Nanobody mutants against a DUF4136 domain-containing protein from Colwelliaceae

The surface in question, on a DUF4136 domain-containing protein from Colwelliaceae, took in several strands, a helical stretch and the neighboring loops. It mixed aliphatic and aromatic side chains with polar and charged ones. The binder was a nanobody of 125 residues.

Target sequence: MLENSMRSVIYLLLALSMSACVQVNTEIEKAESQLAISSVHDRELLLDQHSTFAFTPLQQNENGAVFPMVTAEIEMFLKRKGFQRVTAEQQPTFYIGYILEREGEPSDEQLSETFGLNPGLPDLPELEKGTMLVFVLDGESKQFVWRAAAQGFVLDDLDAEQKKLRLQQVVHSTLNQFNNK

Starting nanobody: DVQLVESGGGLVQPGGSLRLSCAASGRYFELSSMGWFRQAPGKAREFVVAILHNDETVDAVSLEGRFTISRDNAKNTVYLQINSLRPEDTAVYYCASAGIGSLDDPEDESNYKYWGQGTLVTVSS

Modelled complex:
């Protein structure tokens, strides 16, 4: 009788342990895929289906730039929204530009103090933060219209297809805040 | 934090030219708007020129285009080219940064967050 009660307690403890392990793994997977975004509208810009864009000189003149996939995803997103890419000489409705950072740069303090952004991605042990800064400028005045920071964890073990899907997620989630107010 | 260090000041003759440099610290130099101001002895500090983050420039109309601003994002450096120097151009020249964000009135010094210590330009009479 006493041995039967001890066996039942042992099986219950094992079941609880298995449940806790599954929950912990799920939380880790959710944390690794987490994306935190903060954005600010500096100014009103009237956009319609005839609006045009160009990339800032940072993207157009940067020799040795490593980010053709990010540029392509941003362009595809904006084209699906109906915007047409033009040259700077064609007087675009807006300019768009971006900067990619790793190694926890910019810090949360720099994001708040320098950019006025607070995406709020939690620090996790063993995971490196990456940041995409995106900004939109008025085509005529060249003043900032919109700024954003998207923070995520750098996942170095992704293959090429997984990297593309993650970049699409980052770009779409970030730029939806521009066009959705 | 942005730190600005001007250099290139000195004694020049009237009609000469001088190029000032301003080295900026920080990783986001290309997203900032930069300006040059000057202060002659006993005078208020006045606007000279600015370069916006999109490389558009704004000049003080009273200076007749003798002052040209440019920048090199690879070196985090802003330049001021001063041509046809006159004795009234004698001043301490300050580099300033408006930081990240929109700059609506580049002539208003209160819109600039970071300032260098200045470099003296003396035009001999």
């Amino acid at each position: 009788m006493l041995e039967n009660s001890m066996r039942s307690v042992i099986y219950l403890l094992l079941a609880l342990s298995m449940s806790a392990c599954v929950q912990v793994n799920t939380e880790i997977e959710k944390a690794e895929s987490q994306l935190a975004i903060s954005s600010v509208h500096d100014r009103e810009l009237l956009l319609d289906q005839h609006s045009t864009f160009a990339f800032t000189p940072l993207q157009q003149n940067e020799n040795g730039a490593v980010f053709p996939m990010v540029t392509a995803e941003i362009e595809m997103f904006l084209k699906r929204k109906g915007f047409q890419r033009v040259t700077a000489e064609q007087q675009p409705t807006f300019y768009i530009g971006y900067i990619l950072e790793r190694e926890g740069e910019p810090s949360d303090e720099q994001l708040s103090e320098t950019f006025g952004l607070n995406p709020g991605l939690p620090d996790l042990p063993e995971l490196e933060k990456g940041t995409m800064l995106v900004f939109v400028l008025d085509g005529e005045s060249k003043q900032f219209v919109w700024r954003a920071a998207a923070q995520g964890f750098v996942l170095d073990d992704l293959d090429a297809e997984q990297k593309k899907l993650r970049l699409q997620q980052v770009v779409h989630s970030t730029l939806n805040q521009f066009n959705n107010k | 934090d942005v730190q600005l260090v001007e250099s290139g000041g000195g004694l020049v003759q009237p009609g000469g030219s001088l190029r000032l440099s301003c080295a900026a610290s920080g990783r986001y130099f290309e997203l900032s708007s930069m300006g040059w101001f000057r202060q002659a002895p006993g005078k208020a500090r006045e606007f000279v020129v600015a370069i916006l983050h999109n490389d558009e420039t704004v000049d003080a109309v009273s200076l007749e285009g003798r002052f040209t601003i440019s920048r090199d994002n690879a070196k985090n450096t802003v330049y001021l080219q001063i041509n046809s120097l006159r004795p009234e151009d004698t001043a301490v020249y300050y580099c300033a940064s408006a930081g990240i964000g929109s700059l609506d009135d580049p002539e208003d010094e209160s819109n600039y967050k970071y300032w260098g210590q200045g470099t003296l330009v003396t035009v001999s009479s």

Numbering runs sequentially along each chain and follows no antibody scheme. Every structure and binding effect described here was predicted by computation, not measured. Each mutant was compared with its parent, the best design up to that point. The first parent was the starting nanobody, which could not be placed reliably on the target.

The first mutant changed isoleucine 100 to leucine in CDR3, where the old residue had no dependable contacts. Predicted affinity was about the same. Exchanging these similar hydrophobic side chains left the placement uncertain, and the parent stayed.

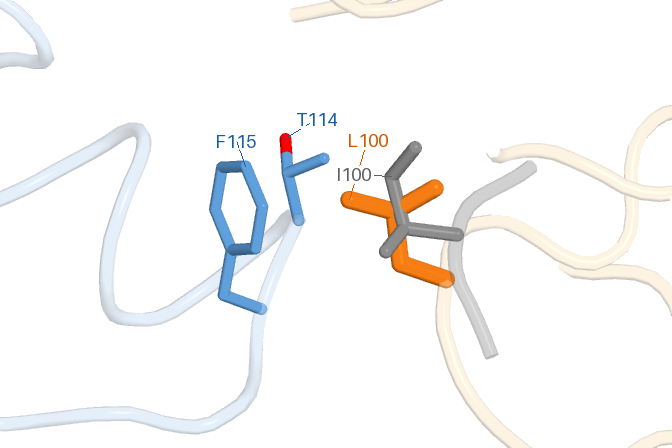
Isoleucine 100 to leucine near target Thr114 and Phe115, with the old side chain in gray, the new one in orange and target residues in blue. Throughout, dashed lines are the polar contacts of just the one model drawn; a bond that most other predictions lack is treated as absent in the text.

The next mutant combined glutamate 56 to tryptophan in CDR2 with isoleucine 100 to leucine and aspartate 104 to leucine in CDR3. None of the old residues had an established partner. The combination underperformed in silico and was dropped. Its position on the target was also unresolved, so the contacts offered no explanation.

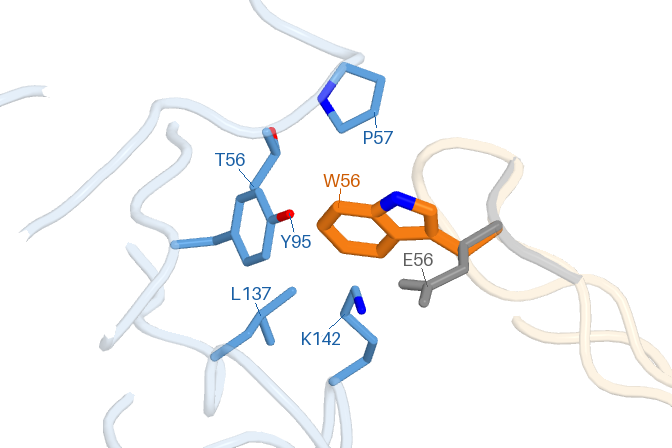
Glutamate 56 to tryptophan near target Pro57, Tyr95 and Lys142, with the old binder laid onto the new pose.

In CDR1 came glutamate 30 to aspartate, again at a position with no known contacts. This was computed to be neutral and was not kept. Asp30 retained the negative charge on a shorter side chain and only grazed target Leu58.

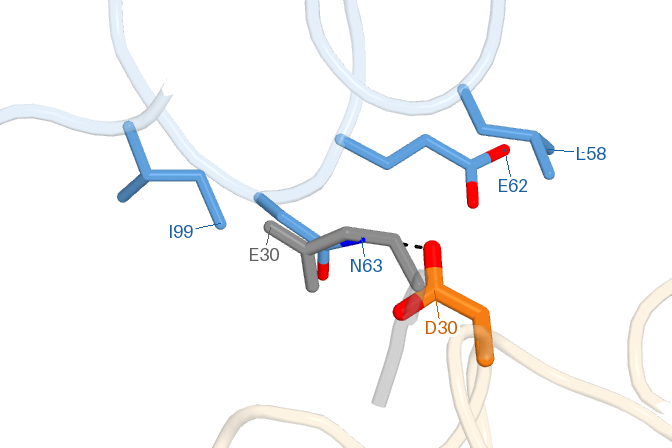
Glutamate 30 to aspartate, shown with target Leu58, Glu62, Asn63 and Ile99.

Another mutant changed serine 102 to asparagine in CDR3, where the serine could not be assigned any partner. It was predicted to bind far more tightly and became the parent. The nanobody now had a defined position, with Asn102 lying against target Arg43, Gln143 and Phe144 and hydrogen bonding to the backbone of Phe144. The amide reaches farther than a serine hydroxyl, which probably let it anchor CDR3 to this target loop.

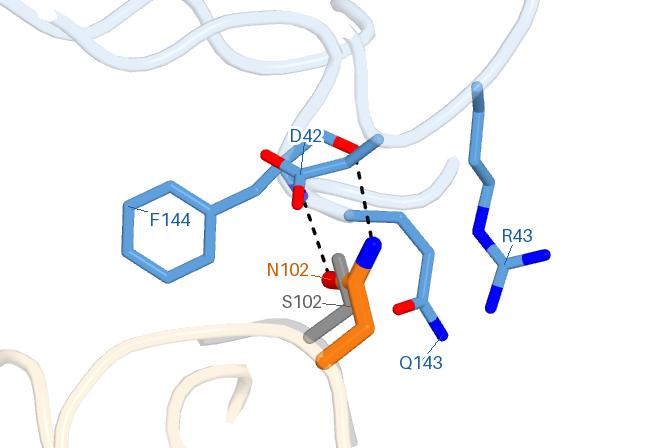
Serine 102 to asparagine among target Asp42, Arg43, Gln143 and Phe144.

The CDR1 replacement tyrosine 28 to asparagine followed. The tyrosine had rested on target Ile99, Phe115 and Leu133 and hydrogen bonded to Glu101. Predicted affinity was lower, and tyrosine stayed. Asn28 reached only target Ile99, while binder Ile100 lost its packing and backbone hydrogen bond with target Thr114. A small polar amide was probably a poor cover for this hydrophobic patch.

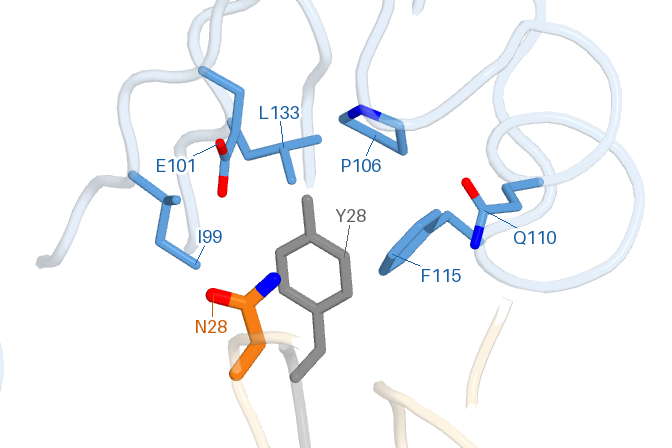
Tyrosine 28 to asparagine, with target Ile99, Glu101, Phe115 and Leu133.

Next was aspartate 104 to tyrosine, at a CDR3 residue that had formed a salt bridge with target Arg43. Predicted binding was essentially unchanged, so the parent was retained. Tyr104 just brushed target Asp42 and Arg43, and binder Asn102 no longer leaned on Arg43. The salt bridge seemed dispensable, as can happen when water competes for both charges.

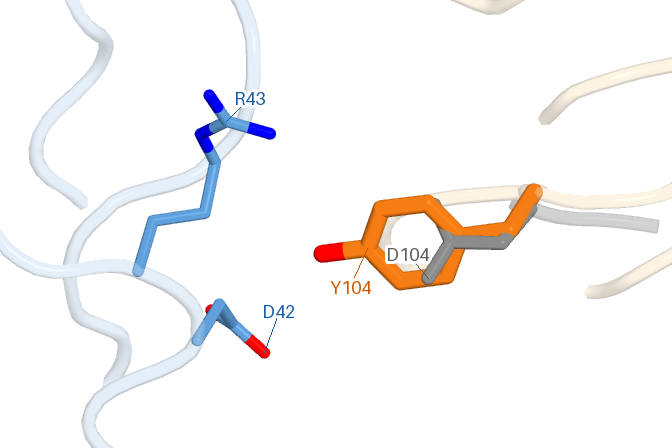
Aspartate 104 to tyrosine beside target Asp42 and Arg43.

One mutant brought together glutamate 30 to leucine, leucine 31 to arginine and lysine 113 to serine. In CDR1, Glu30 had skimmed target Leu58 and Leu31 had sat against target Phe135 and Phe144. In CDR3, Lys113 had hydrogen bonded to the backbone of target Glu113. The set was computed to be strongly unfavorable and was discarded. The nanobody lost its defined placement. Putting a charge against the target's phenylalanines was a plausible cause, although no mutant tested that alone.

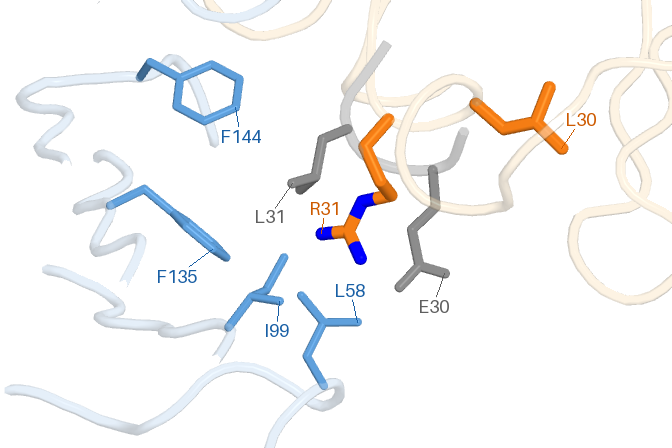
Leucine 31 to arginine and glutamate 30 to leucine near target Leu58, Phe135 and Phe144, with the mutant laid onto the earlier design's pose.

Then came tyrosine 28 to lysine, again replacing the residue that touched target Ile99, Glu101, Phe115 and Leu133. This was predicted to impair binding and was not kept. Lys28 touched target Phe115 and formed a salt bridge with Glu101, but binder Arg27 lost its own bridge to that glutamate. Binder Ile100 also came away from target Thr114. The lysine apparently traded one ion pair for another while giving up hydrophobic coverage.

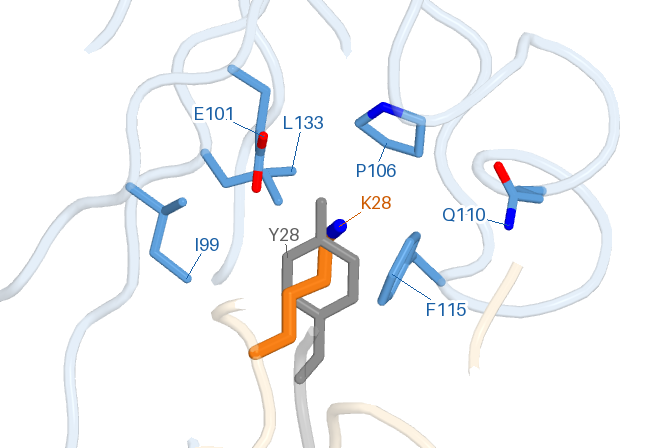
Tyrosine 28 to lysine, with target Ile99, Glu101, Phe115 and Leu133.

The following mutant changed asparagine 102 to glycine. The asparagine had contacted target Arg43, Gln143 and Phe144, including the backbone of Phe144. Predicted affinity was much lower, and the parent stood. As with the original serine, no reliable placement emerged. Glycine has no side chain to supply the proposed anchor, and it may also have loosened CDR3.

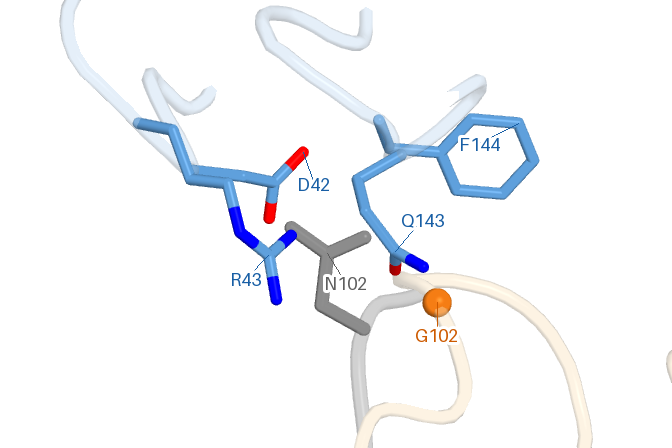
Asparagine 102 to glycine, shown with target Asp42, Arg43, Gln143 and Phe144.

Asparagine 54 to aspartate, glycine 99 to glutamine and isoleucine 100 to threonine were made together. In CDR2, Asn54 had hydrogen bonded to the backbone of target Ser141 and touched Lys142. In CDR3, Gly99 had lightly met target Thr114, while Ile100 had paired backbones with Thr114 and packed against it, Phe115 and Phe144. The mutant underperformed badly in silico and was set aside.

Gln99 hydrogen bonded to the backbone of target Ser112 and Glu113, and Thr100 made hydrogen bonds with target Thr114 and Arg147. However, Asp54 hardly reached its target loop, Thr100 left target Phe144, and binder Lys113 lost its bond to target Glu113. The new polar contacts may not have repaid these losses, but no single replacement could be blamed.

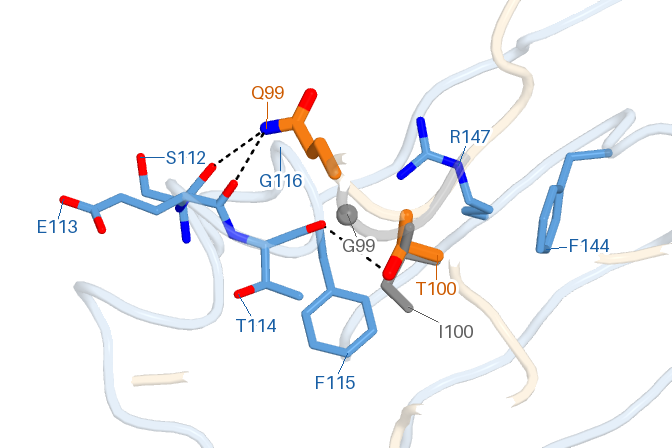
Isoleucine 100 to threonine and glycine 99 to glutamine, with target Ser112, Glu113, Thr114, Phe115, Phe144 and Arg147.

Another replacement was tyrosine 28 to phenylalanine, which removed the hydroxyl from the ring lying on target Ile99, Phe115 and Leu133 and bonded to Glu101. The mutant performed like its parent in silico, and tyrosine was retained. Phe28 kept the hydrophobic contacts and added target Pro106, with no hydrogen bond to Glu101. This suggested that nonpolar bulk mattered more than the hydroxyl.

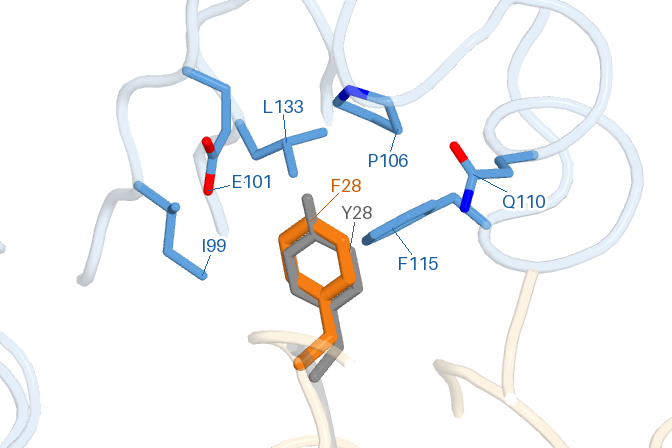
Tyrosine 28 to phenylalanine, with target Ile99, Glu101, Pro106, Phe115 and Leu133.

The next mutant changed methionine 34 to glutamine, at a CDR1 position with no persistent target contact. It was predicted to improve binding and became the parent, carrying Gln34 along with Asn102. The glutamine made no lasting contact either. Elsewhere, the backbone of binder Ile100 gained a hydrogen bond to target Arg147, and binder Lys113 settled against target Glu113. The effect was presumably indirect, perhaps a shift in how the loops were supported.

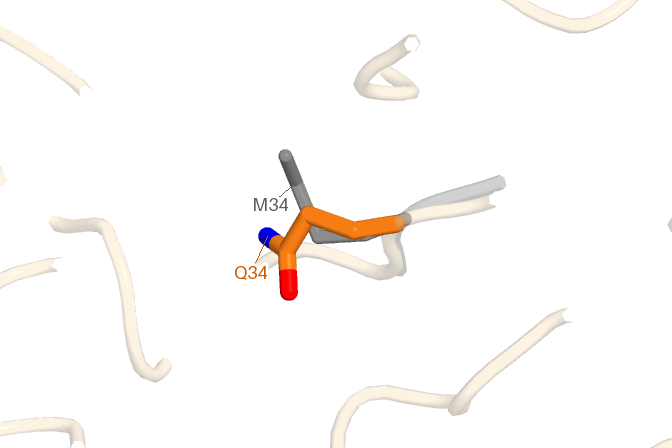
Methionine 34 to glutamine, with no target residue close enough to be drawn.

On this parent, tyrosine 28 to leucine, leucine 31 to isoleucine and isoleucine 100 to phenylalanine were combined. Tyr28 had touched target Ile99, Glu101, Phe115 and Leu133, and Leu31 had touched target Phe135 and Phe144. Ile100 had packed against target Thr114 and Phe115, with its backbone bonded to Thr114 and Arg147. Predicted affinity hardly moved, and the set was not adopted.

Leu28 retained only target Phe115, and Ile31 met target Ile99 and Phe135. Phe100 spread across target Phe115, Leu133, Phe135, Phe144 and Arg147, though without the backbone bonds. Binder Arg27 also lost its salt bridge to target Glu101. The larger ring at 100 may have made up for the smaller residue at 28, keeping the patch covered.

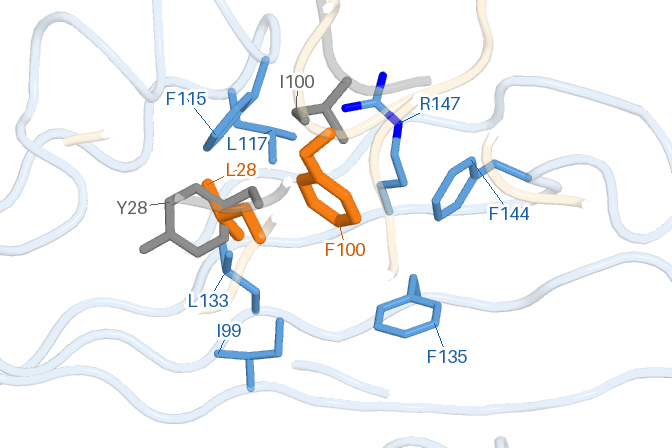
Isoleucine 100 to phenylalanine and tyrosine 28 to leucine, with target Ile99, Phe115, Leu133, Phe135, Phe144 and Arg147.

Isoleucine 100 to leucine was then tried alone again, now that the isoleucine had contacts with target Thr114, Phe115 and Arg147. It was computed to be neutral, leaving the parent in place. Leu100 preserved the backbone hydrogen bonds and packed against target Phe115, Phe144 and Arg147. Binder Tyr114 gained contact with target Thr114, while binder Lys113 lost its bond to target Glu113. Either branched hydrophobic side chain seemed to fit.

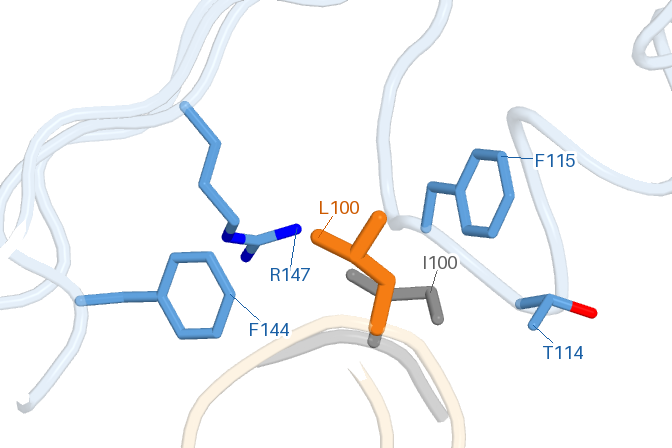
Isoleucine 100 to leucine among target Thr114, Phe115, Phe144 and Arg147.

With tyrosine 28 to glycine, the side chain touching target Ile99, Glu101, Phe115 and Leu133 was removed. The mutant was predicted to bind far more weakly and was rejected. Gly28 scarcely met target Ile99, and binder Ile100 shifted its packing from target Thr114 to Phe144. Much of the hydrophobic patch was probably left uncovered, consistent with the milder losses for asparagine and lysine.

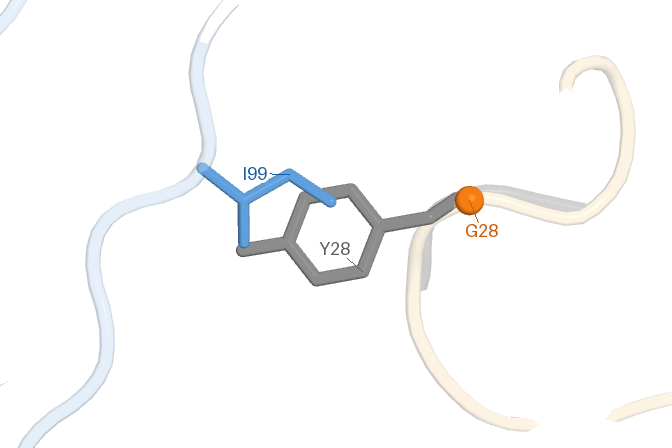
Tyrosine 28 to glycine near target Ile99, with the old binder laid onto the new pose.

In CDR2 came histidine 53 to alanine. The histidine had hydrogen bonded to the backbone of target Lys142 and rested on Phe144. This replacement was computed to be highly unfavorable, so histidine stayed. The nanobody could no longer be positioned with confidence. A methyl group provides neither the hydrogen bond nor the flat face of an imidazole, and either loss could have mattered.

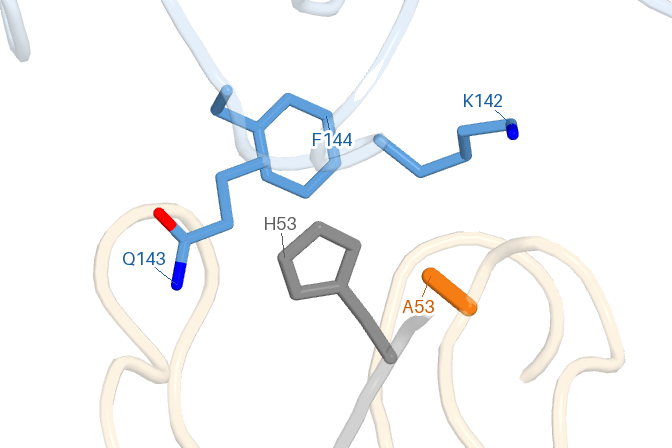
Histidine 53 to alanine beside target Lys142, Gln143 and Phe144.

Asparagine 102 to arginine followed, at the residue that packed against target Arg43, Gln143 and Phe144 and bonded to the backbone of Phe144. Predicted affinity was far lower, and asparagine was kept. Arg102 made only glancing contact with target Asp42. It was probably too long for the site, and its charge may have been unwelcome near target Arg43.

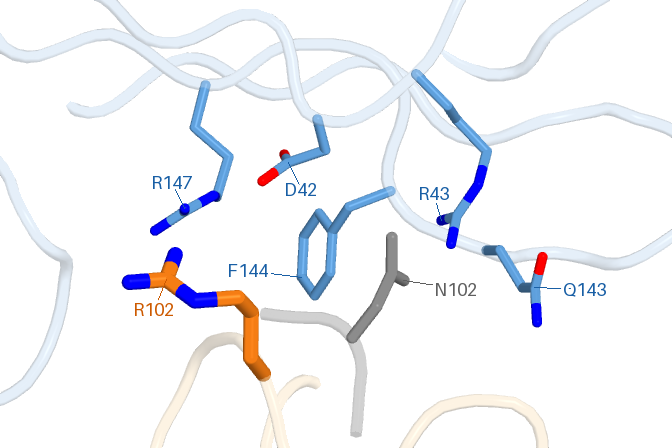
Asparagine 102 to arginine, with target Asp42, Arg43, Gln143, Phe144 and Arg147.

Another mutant combined serine 32 to threonine, isoleucine 100 to leucine and lysine 113 to histidine. Ser32, in CDR1, had no regular target contact. Ile100 had engaged target Thr114, Phe115 and Arg147, and Lys113 had packed against target Glu113 and bonded to its backbone. The mutant outperformed the parent in silico, and all three replacements were kept.

Thr32 made no regular contact either. Leu100 packed against target Phe115, Phe144 and Arg147, keeping the backbone bond to Arg147 but not to Thr114. Binder His113 and Tyr114 both rested on target Thr114, although Tyr114 lost its hydrogen bond to it. Since Leu100 alone had been neutral, the gain likely involved Thr32, His113 or an interplay among the replacements, which the contacts did not resolve.

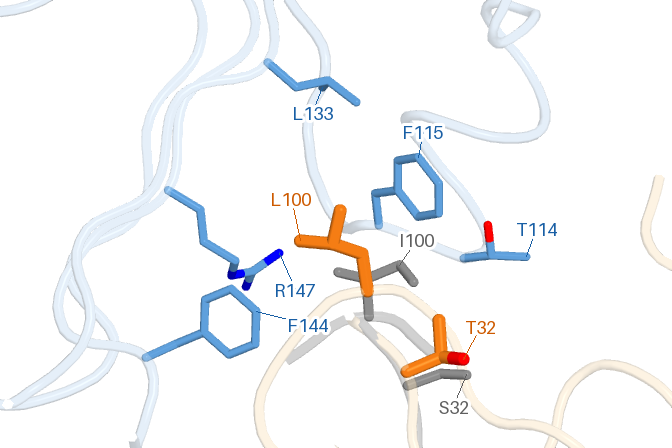
Isoleucine 100 to leucine and serine 32 to threonine, with target Thr114, Phe115, Leu133, Phe144 and Arg147.

That mutant was the best design overall. It differed from the start at Thr32, Gln34, Leu100, Asn102 and His113, had a confidently modelled interface, and was predicted to bind far more tightly than the starting nanobody.

Final nanobody: DVQLVESGGGLVQPGGSLRLSCAASGRYFELTSQGWFRQAPGKAREFVVAILHNDETVDAVSLEGRFTISRDNAKNTVYLQINSLRPEDTAVYYCASAGLGNLDDPEDESNYHYWGQGTLVTVSS

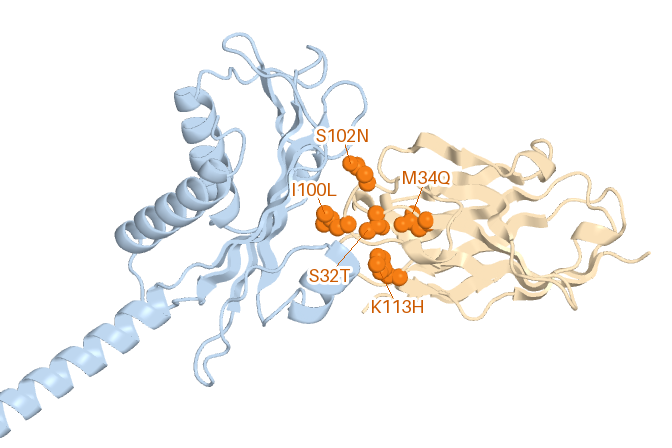
The whole final complex, with the target in pale blue, the binder in pale orange and the side chains that differ from the start as orange spheres.

Overall, the predictions favored hydrophobic coverage of target Ile99, Phe115, Leu133, Phe135 and Phe144, supplied by binder positions 28, 31 and 100. Position 28 did best with tyrosine or phenylalanine, and leucine was tolerated in a mutant that also had phenylalanine at 100. Position 100 accepted isoleucine or leucine, while 31 held leucine or, in that same combination, isoleucine.

The target loop from Ser141 to Phe144 favored side chains that could pack against it and hydrogen bond to its backbone. Binder Asn102 and His53 were the clearest cases, with Asn54 making similar contacts. Away from the interface, glutamine was preferred over methionine at binder position 34. Thr32 and His113 were supported only as part of a set.

The predictions argued against glycine, asparagine or lysine at binder position 28, alanine at 53, and serine, glycine or arginine at 102. Arginine at 31 and threonine at 100 were suspect, though tested only in combinations. Salt bridges appeared secondary, and extra polar contacts were not favored when they came at the cost of hydrophobic packing or the hold on that target loop.